The starting design was an 86-residue minibinder against a class I SAM-dependent methyltransferase from Actinomycetes. None of these binders was made or assayed, so every structure and outcome below is a computed prediction.

Target sequence: MDASGRRTVWDTSEVADDFVLWDDTIGWQWGYPFVFEQLRLVRPDVRVLVDVGCGPGKVAHRAAEDHDLRVHAVDISPRMLALATARYGQPRITFHQAAGWDLPFLDDASVDAAMSCFVLVCVPRREQAQAIAAEAYRVLRPGGRFAVLNAHPGHTGVTFDSFQIGRPGAAYRAGDPIPVRLRRTDGAWVDIVDTYWPAETYHEMLSDVGFAHVWQSVPLLADARRRHGPEAGALERWATERKAPPFLLTVGEK

Starting binder sequence: DDEEEIDELLEKAAKKAKKIAKKNGGKAVINHGGFQLWLYAESDDDDDEEIEEYKDKIAHFFRQYLEDQGKEEDDEELIEALKKFL

Co-folded model of the target and the binder:
Amino acid sequence: MDASGRRTVWDTSEVADDFVLWDDTIGWQWGYPFVFEQLRLVRPDVRVLVDVGCGPGKVAHRAAEDHDLRVHAVDISPRMLALATARYGQPRITFHQAAGWDLPFLDDASVDAAMSCFVLVCVPRREQAQAIAAEAYRVLRPGGRFAVLNAHPGHTGVTFDSFQIGRPGAAYRAGDPIPVRLRRTDGAWVDIVDTYWPAETYHEMLSDVGFAHVWQSVPLLADARRRHGPEAGALERWATERKAPPFLLTVGEK
Amino acid sequence: DDEEEIDELLEKAAKKAKKIAKKNGGKAVINHGGFQLWLYAESDDDDDEEIEEYKDKIAHFFRQYLEDQGKEEDDEELIEALKKFL
Repeated sequence: MDASGRRTVWDTSEVADDFVLWDDTIGWQWGYPFVFEQLRLVRPDVRVLVDVGCGPGKVAHRAAEDHDLRVHAVDISPRMLALATARYGQPRITFHQAAGWDLPFLDDASVDAAMSCFVLVCVPRREQAQAIAAEAYRVLRPGGRFAVLNAHPGHTGVTFDSFQIGRPGAAYRAGDPIPVRLRRTDGAWVDIVDTYWPAETYHEMLSDVGFAHVWQSVPLLADARRRHGPEAGALERWATERKAPPFLLTVGEK
Repeated sequence: DDEEEIDELLEKAAKKAKKIAKKNGGKAVINHGGFQLWLYAESDDDDDEEIEEYKDKIAHFFRQYLEDQGKEEDDEELIEALKKFL
């Protein structure tokens, strides 16, 4: 692995600490709730969820609490898992240290839903990202869904409330390193380097591993109002996000 | 009646998407209300099996969009969505 700044190495303590401090309000306004909706977490036949790349555990915790789910929360970073366990440990959540492409503690067809948020951009090669999708496919029951959440690849160079991918005016191709900056809760902006995948590449990754149906969803202002109430998304804070939606969901059904 | 109209609209949509894919390097995208579907033209123009596959994917796609909007599965809503694509 070339560490010359091409991609951020997420198994180090320094990178983990920066992401723990990311101001994730934008994610809760425009991202994570729509992942939960696409996975149908409210349905009684959805009881077991795997969160591939759970980070500090907040999203897995919300899923477990809000939907009374059993959650397998997986991350490669022992630092992330230590933080997640300390803050969000609970009987419904089992934390596992593993690479997302190798989940030996889960049998074939043993989970009802899978999610992976901001993870496929952390590997430099398409086959690595696709291997994560393949492992999600393996563990999902027939009819189960895998949802992938990422920054919208069509909005490079746009400064959102707490993140920006790419530089204004620059063009990126599938597999390119892409600069990303994140705003922490203390106001500081920090730099990481992800891999750029176009929208169609996410779709292809899921289709190629065998999901019977794959589609994409871009949460818009109307979706925020439906989910959070009529005043949601109207705040001046969200002026950019109302016009350039910050996230892309890619969903596969087995 | 609605089933027959839906089948006819789906066939038209599938053929339109395949024509678009041929013009765009084997790929077409359907955009509707913030949802996207990618379709791939793999082989021959008049393959009835491929058209039926496209119809299934397109129908599933629009039904997922309608579900996201809080609408029950509703033949009239599906017809309207297909007409907008066409």

The binder's second strand and the loop before it lay along a target strand, with backbone hydrogen bonds from binder Gly34 and Gln36 to target Val218 and Gln216. Binder Phe35, His60, Phe61 and Gln64 gathered around target Trp215. On one side, binder Lys27, Trp38 and Tyr40 met the target helix bearing Glu200, His203 and Glu204. On the other, binder Glu67 and Asp68 paired with target Arg40 and Arg226.

## Design 1: G26N, F35W, D48E

With G26N, F35W and D48E, predicted affinity was essentially unchanged, and the starting design stayed the incumbent. Binder positions 26, in a loop, and 48, in helix 2, had no lasting target contact before or after. On strand 2, Trp35 kept the phenylalanine's contacts with target Trp215 and Ser217, reached Gln38 and hydrogen-bonded to Ser217. Binder Gln64 also gained a hydrogen bond to target Arg40. These additions do not explain the level result.

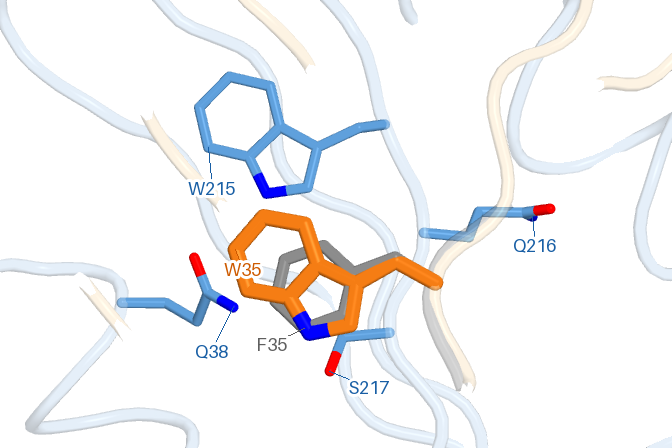
F35W beside target Gln38, Trp215, Gln216 and Ser217, with the old side chain in gray, the new one in orange and target residues in blue. Dashes in these pictures mark polar contacts in a single prediction; the text counts only contacts that most of the models share.

## Design 2: K27R, E67P, D68E

The combination of K27R, E67P and D68E ranked far worse and could not be placed reliably on the target. All three binder positions had formed salt bridges, to target Glu200, Arg40 and Arg226 respectively. Proline is a natural suspect, since it removes a charge and a backbone hydrogen-bond donor from helix 2, but it was not tested alone.

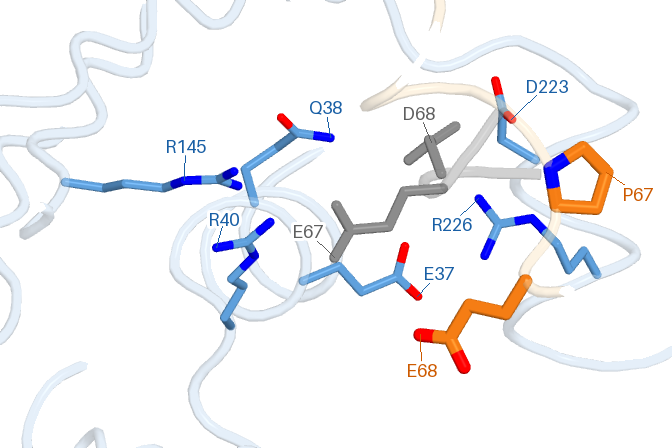
D68E and E67P, laid onto the earlier design's pose, near target Glu37, Gln38, Arg40, Asp223 and Arg226.

## Design 3: F35L, F61Y, E67R

Predicted affinity fell steeply with F35L, F61Y and E67R, and no dependable binding mode emerged. Both binder phenylalanines had rested against target Trp215; one became smaller and the other more polar. Arg67 also put a positive charge where glutamate had paired with target Arg40. Any of these could have contributed.

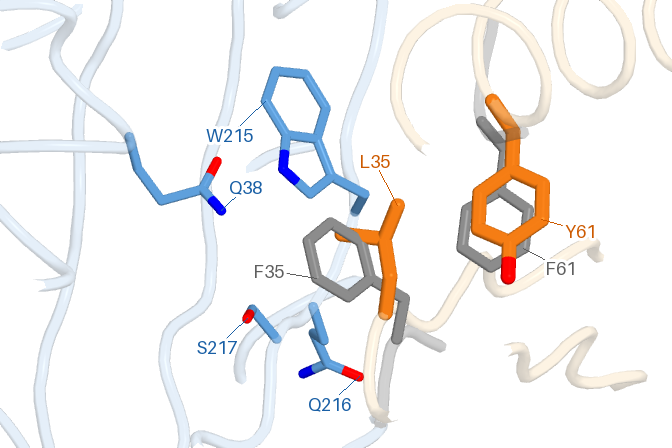
F35L and F61Y with target Gln38, Trp215, Gln216 and Ser217.

## Design 4: K27Y, Y40H, K57R

K27Y, Y40H and K57R together were expected to hurt badly, leaving the binder's placement uncertain. Tyrosine at binder position 27, on strand 1, could not replace the salt bridge to target Glu200, and histidine at 40 offered a smaller ring to target Glu204. Binder Lys57, in helix 2, had only grazed target Ala212 and His213. The three effects could not be separated.

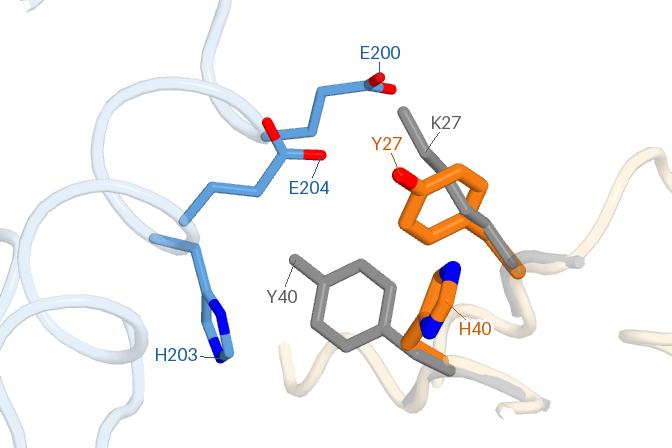
Y40H and K27Y, overlaid on the earlier design's pose, beside target Glu200, His203 and Glu204.

## Design 5: K57A

On its own, K57A ranked far worse, with no trustworthy model of the complex. The binder lysine's faint contact with target Ala212 and His213 does not account for so large an effect. It may have supported the binder's own fold, as several acidic residues lie nearby in the sequence.

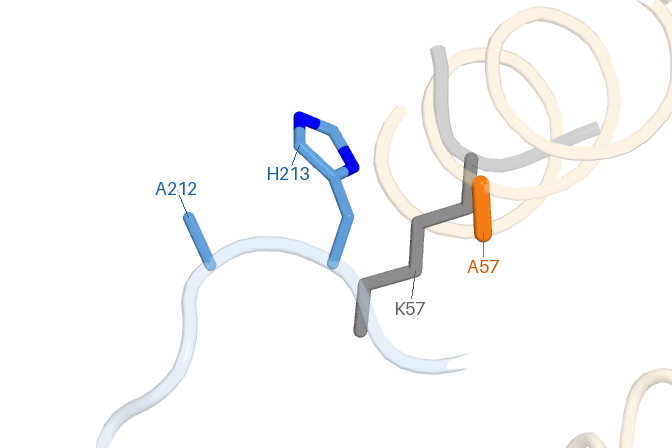
K57A next to target Ala212 and His213.

## Design 6: F35L, Q36E, E67R

A design carrying F35L, Q36E and E67R showed a large drop in predicted affinity and no well-defined pose. Binder Gln36 had bonded to target Gln216 through its backbone, which glutamate could in principle also do. F35L and E67R were shared with design 3, casting suspicion on that pair without singling out either or clearing Q36E.

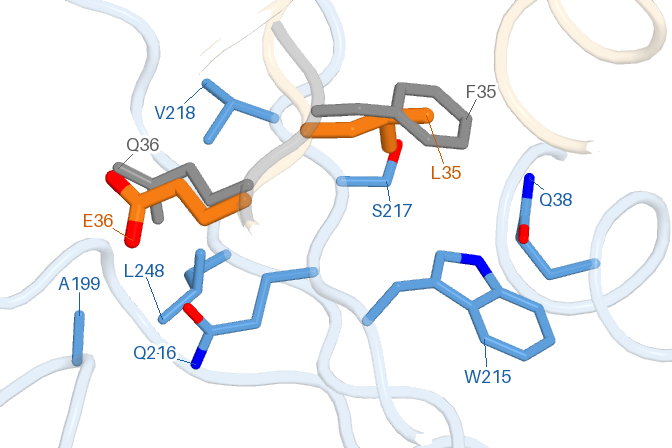
Q36E and F35L, placed on the earlier design's pose, with target Gln38, Trp215, Gln216, Ser217 and Val218 among the residues drawn.

## Design 7: W38S

W38S was expected to hurt severely, and the resulting pose was unreliable. Binder Trp38, on strand 2, had lain against target Glu200 and His203 and made hydrogen bonds with His203 and Gln216. Serine is far too small to cover that surface, so the loss of the indole probably removed an anchor.

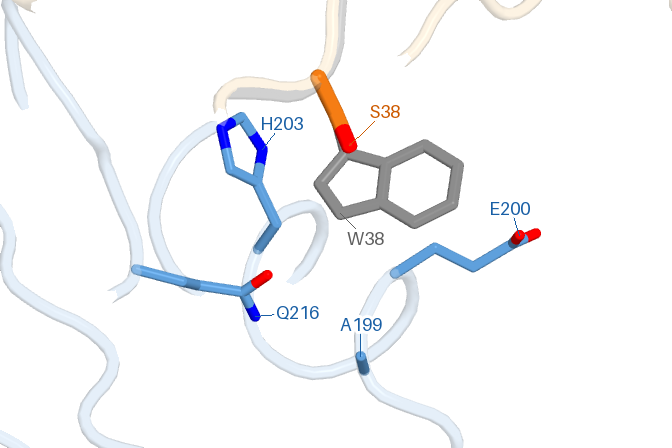
W38S, superimposed on the earlier design's pose, near target Ala199, Glu200, His203 and Gln216.

## Design 8: D68M

Predicted affinity rose with D68M, which became the incumbent. Binder Asp68, in helix 2, had formed a salt bridge with target Arg226 but also sat close to the negative charges of Glu37 and Asp223. Methionine only brushed target Glu37, Gln38 and Arg226. Relief of charge repulsion therefore seems to have outweighed the lost salt bridge.

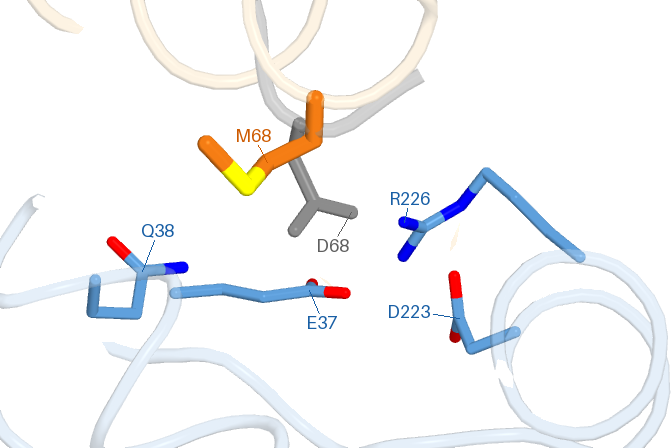
D68M among target Glu37, Gln38, Asp223 and Arg226.

## Design 9: D56N

D56N ranked level with the incumbent and was not kept. Aspartate and asparagine at this position in binder helix 2 both made only glancing contact with target His213, suggesting that the charge mattered little here.

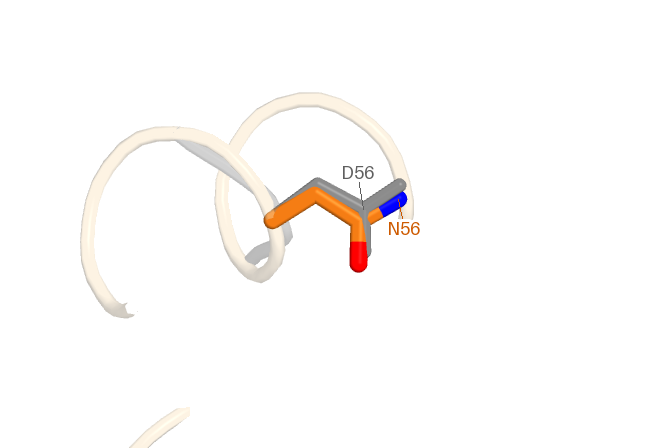
D56N, with no target residue close enough to be drawn.

## Design 10: L37M

After L37M, predicted affinity held about steady, so leucine stayed. On binder strand 2, Leu37 had lightly touched target His203 and Val214, whereas methionine leaned against Trp215. Either hydrophobic side chain appeared adequate, and the new contact brought no clear benefit.

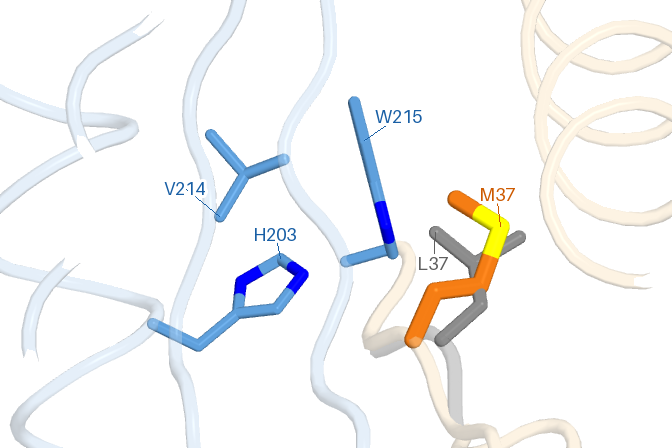
L37M beside target His203, Val214 and Trp215.

## Design 11: K27A

The modelled interface deteriorated sharply with K27A. In the incumbent, binder Lys27 lay along target Glu200 and formed salt bridges with both Glu200 and Glu204. Alanine made no lasting contact. This acidic face of the target helix apparently needed a long, positively charged partner.

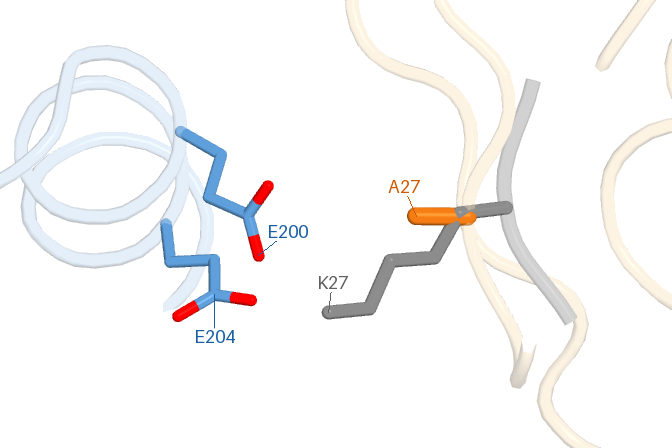
K27A opposite target Glu200 and Glu204.

## Design 12: W38R

W38R ranked far below the incumbent. Binder Arg38 still lay against target Glu200 and His203 and hydrogen-bonded to Gln216, but the backbone hydrogen bond to His203 disappeared, as did binder Tyr40's contact with target Glu204. Taken with W38S, this suggests that the site favored a broad, rigid ring, for which length and positive charge were no substitute.

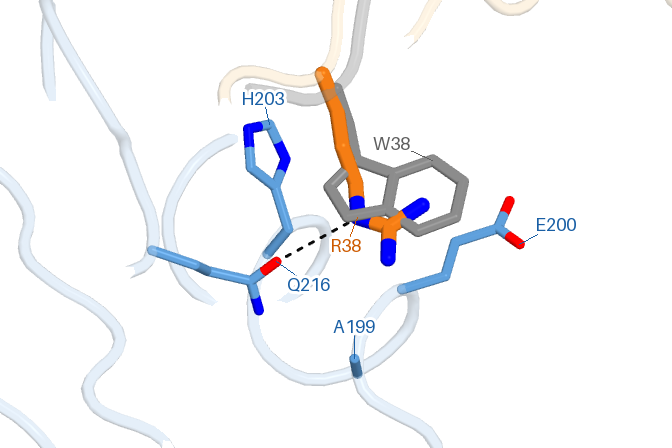
W38R with target Ala199, Glu200, His203 and Gln216.

## Design 13: F35I, K57R, F61M

Combining F35I, K57R and F61M lowered predicted affinity greatly. Binder Ile35 still contacted target Trp215 and Ser217, but Met61 lost the phenylalanine's contact with Trp215, and Arg57 no longer grazed Ala212 and His213. Thinner aromatic packing around Trp215 is a plausible cause, although design 5 had shown that position 57 was sensitive too.

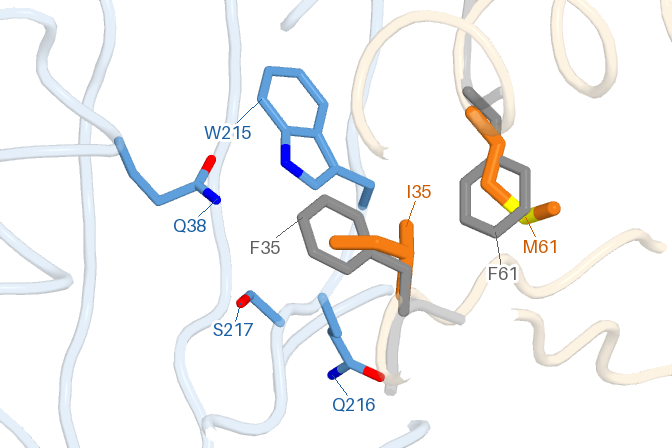
F35I and F61M near target Gln38, Trp215, Gln216 and Ser217.

## Design 14: F35W

The modelled interface improved with F35W alone, and this design took over as the incumbent. Binder Trp35 retained the contacts with target Trp215 and Ser217, extended to Gln38 and added a hydrogen bond to Ser217. The indole's larger surface and NH donor probably suited this partly polar patch. The same mutation had brought no net gain in design 1, where G26N and D48E accompanied it and Asp68 was still present; which difference mattered is unknown.

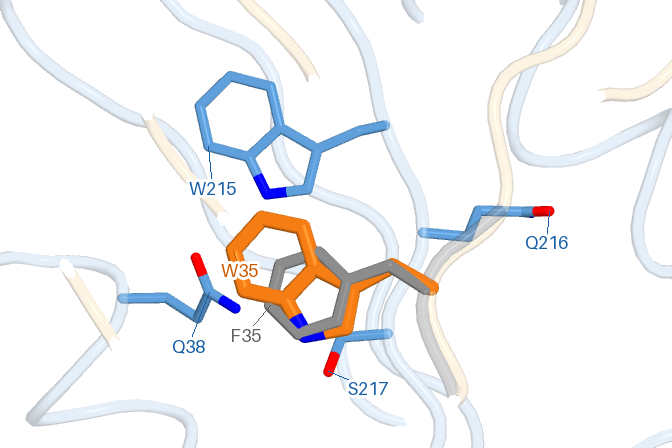
F35W against target Gln38, Trp215, Gln216 and Ser217.

## Design 15: N31K, Y54F, A81L

N31K, Y54F and A81L together ranked better and were carried forward. These binder positions, in strand 1, helix 2 and helix 3 respectively, had no persistent target contact before or after. Elsewhere, binder Gln36 gained packing and a further hydrogen bond with target Gln216. The mutations may have acted indirectly, by settling the binder's fold, but none can be credited individually.

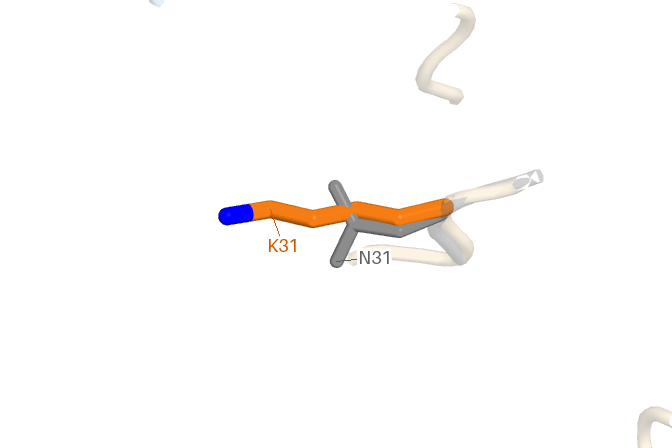
N31K, with no target residue near enough to be shown.

## Design 16: Q36S

Q36S made little difference to predicted affinity, and the incumbent was retained. Binder Ser36 kept the backbone hydrogen bond to target Gln216 while losing the glutamine's additional bond and packing. The backbone pairing thus seemed to be what counted, which also makes those extra contacts a doubtful explanation for the gain in design 15.

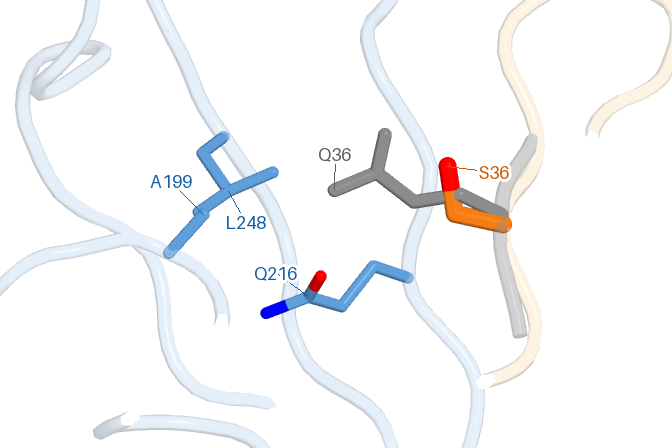
Q36S near target Ala199, Gln216 and Leu248.

## The final design

The best overall was design 15, carrying N31K, F35W, Y54F, D68M and A81L. It ranked far better than the starting design, and its interface was predicted with confidence.

Final binder sequence: DDEEEIDELLEKAAKKAKKIAKKNGGKAVIKHGGWQLWLYAESDDDDDEEIEEFKDKIAHFFRQYLEMQGKEEDDEELIELLKKFL

In this model, binder Met68 nestled against target Glu37, Gln38 and Arg226, while Lys27 paired with target Glu204. Binder His60 hydrogen-bonded to target Glu253, and Gln64 to Arg40 and Arg145. Binder Glu67 formed salt bridges with target Arg40 and Arg43, the latter shared with binder Glu72.

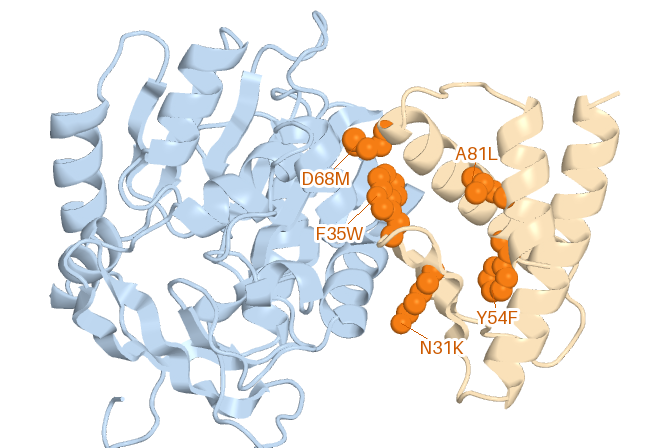
The final complex, with the target in pale blue, the binder in pale orange and the side chains that differ from the start as orange spheres.

## What the target wants from a binder

The predictions favored backbone pairing with target Gln216 and Val218, flanked by large aromatic side chains. Tryptophan was preferred at binder position 35, over target Trp215 and Ser217, and at 38, against target Glu200 and His203. Binder Phe61, Tyr40 and Glu67 also looked worth keeping, though they were changed only in combinations.

Among the charged positions, the predictions favored lysine at binder 27, facing target Glu200 and Glu204, and neutral methionine at 68, where acidic target residues crowd Arg226. Binder positions 36, 37 and 56 tolerated the modest changes tried. The things to avoid, on this computed evidence, were replacing Trp38 with a small or flexible residue, keeping an acid at 68, and trimming Lys27 or Lys57 to alanine, even though Lys57 hardly met the target.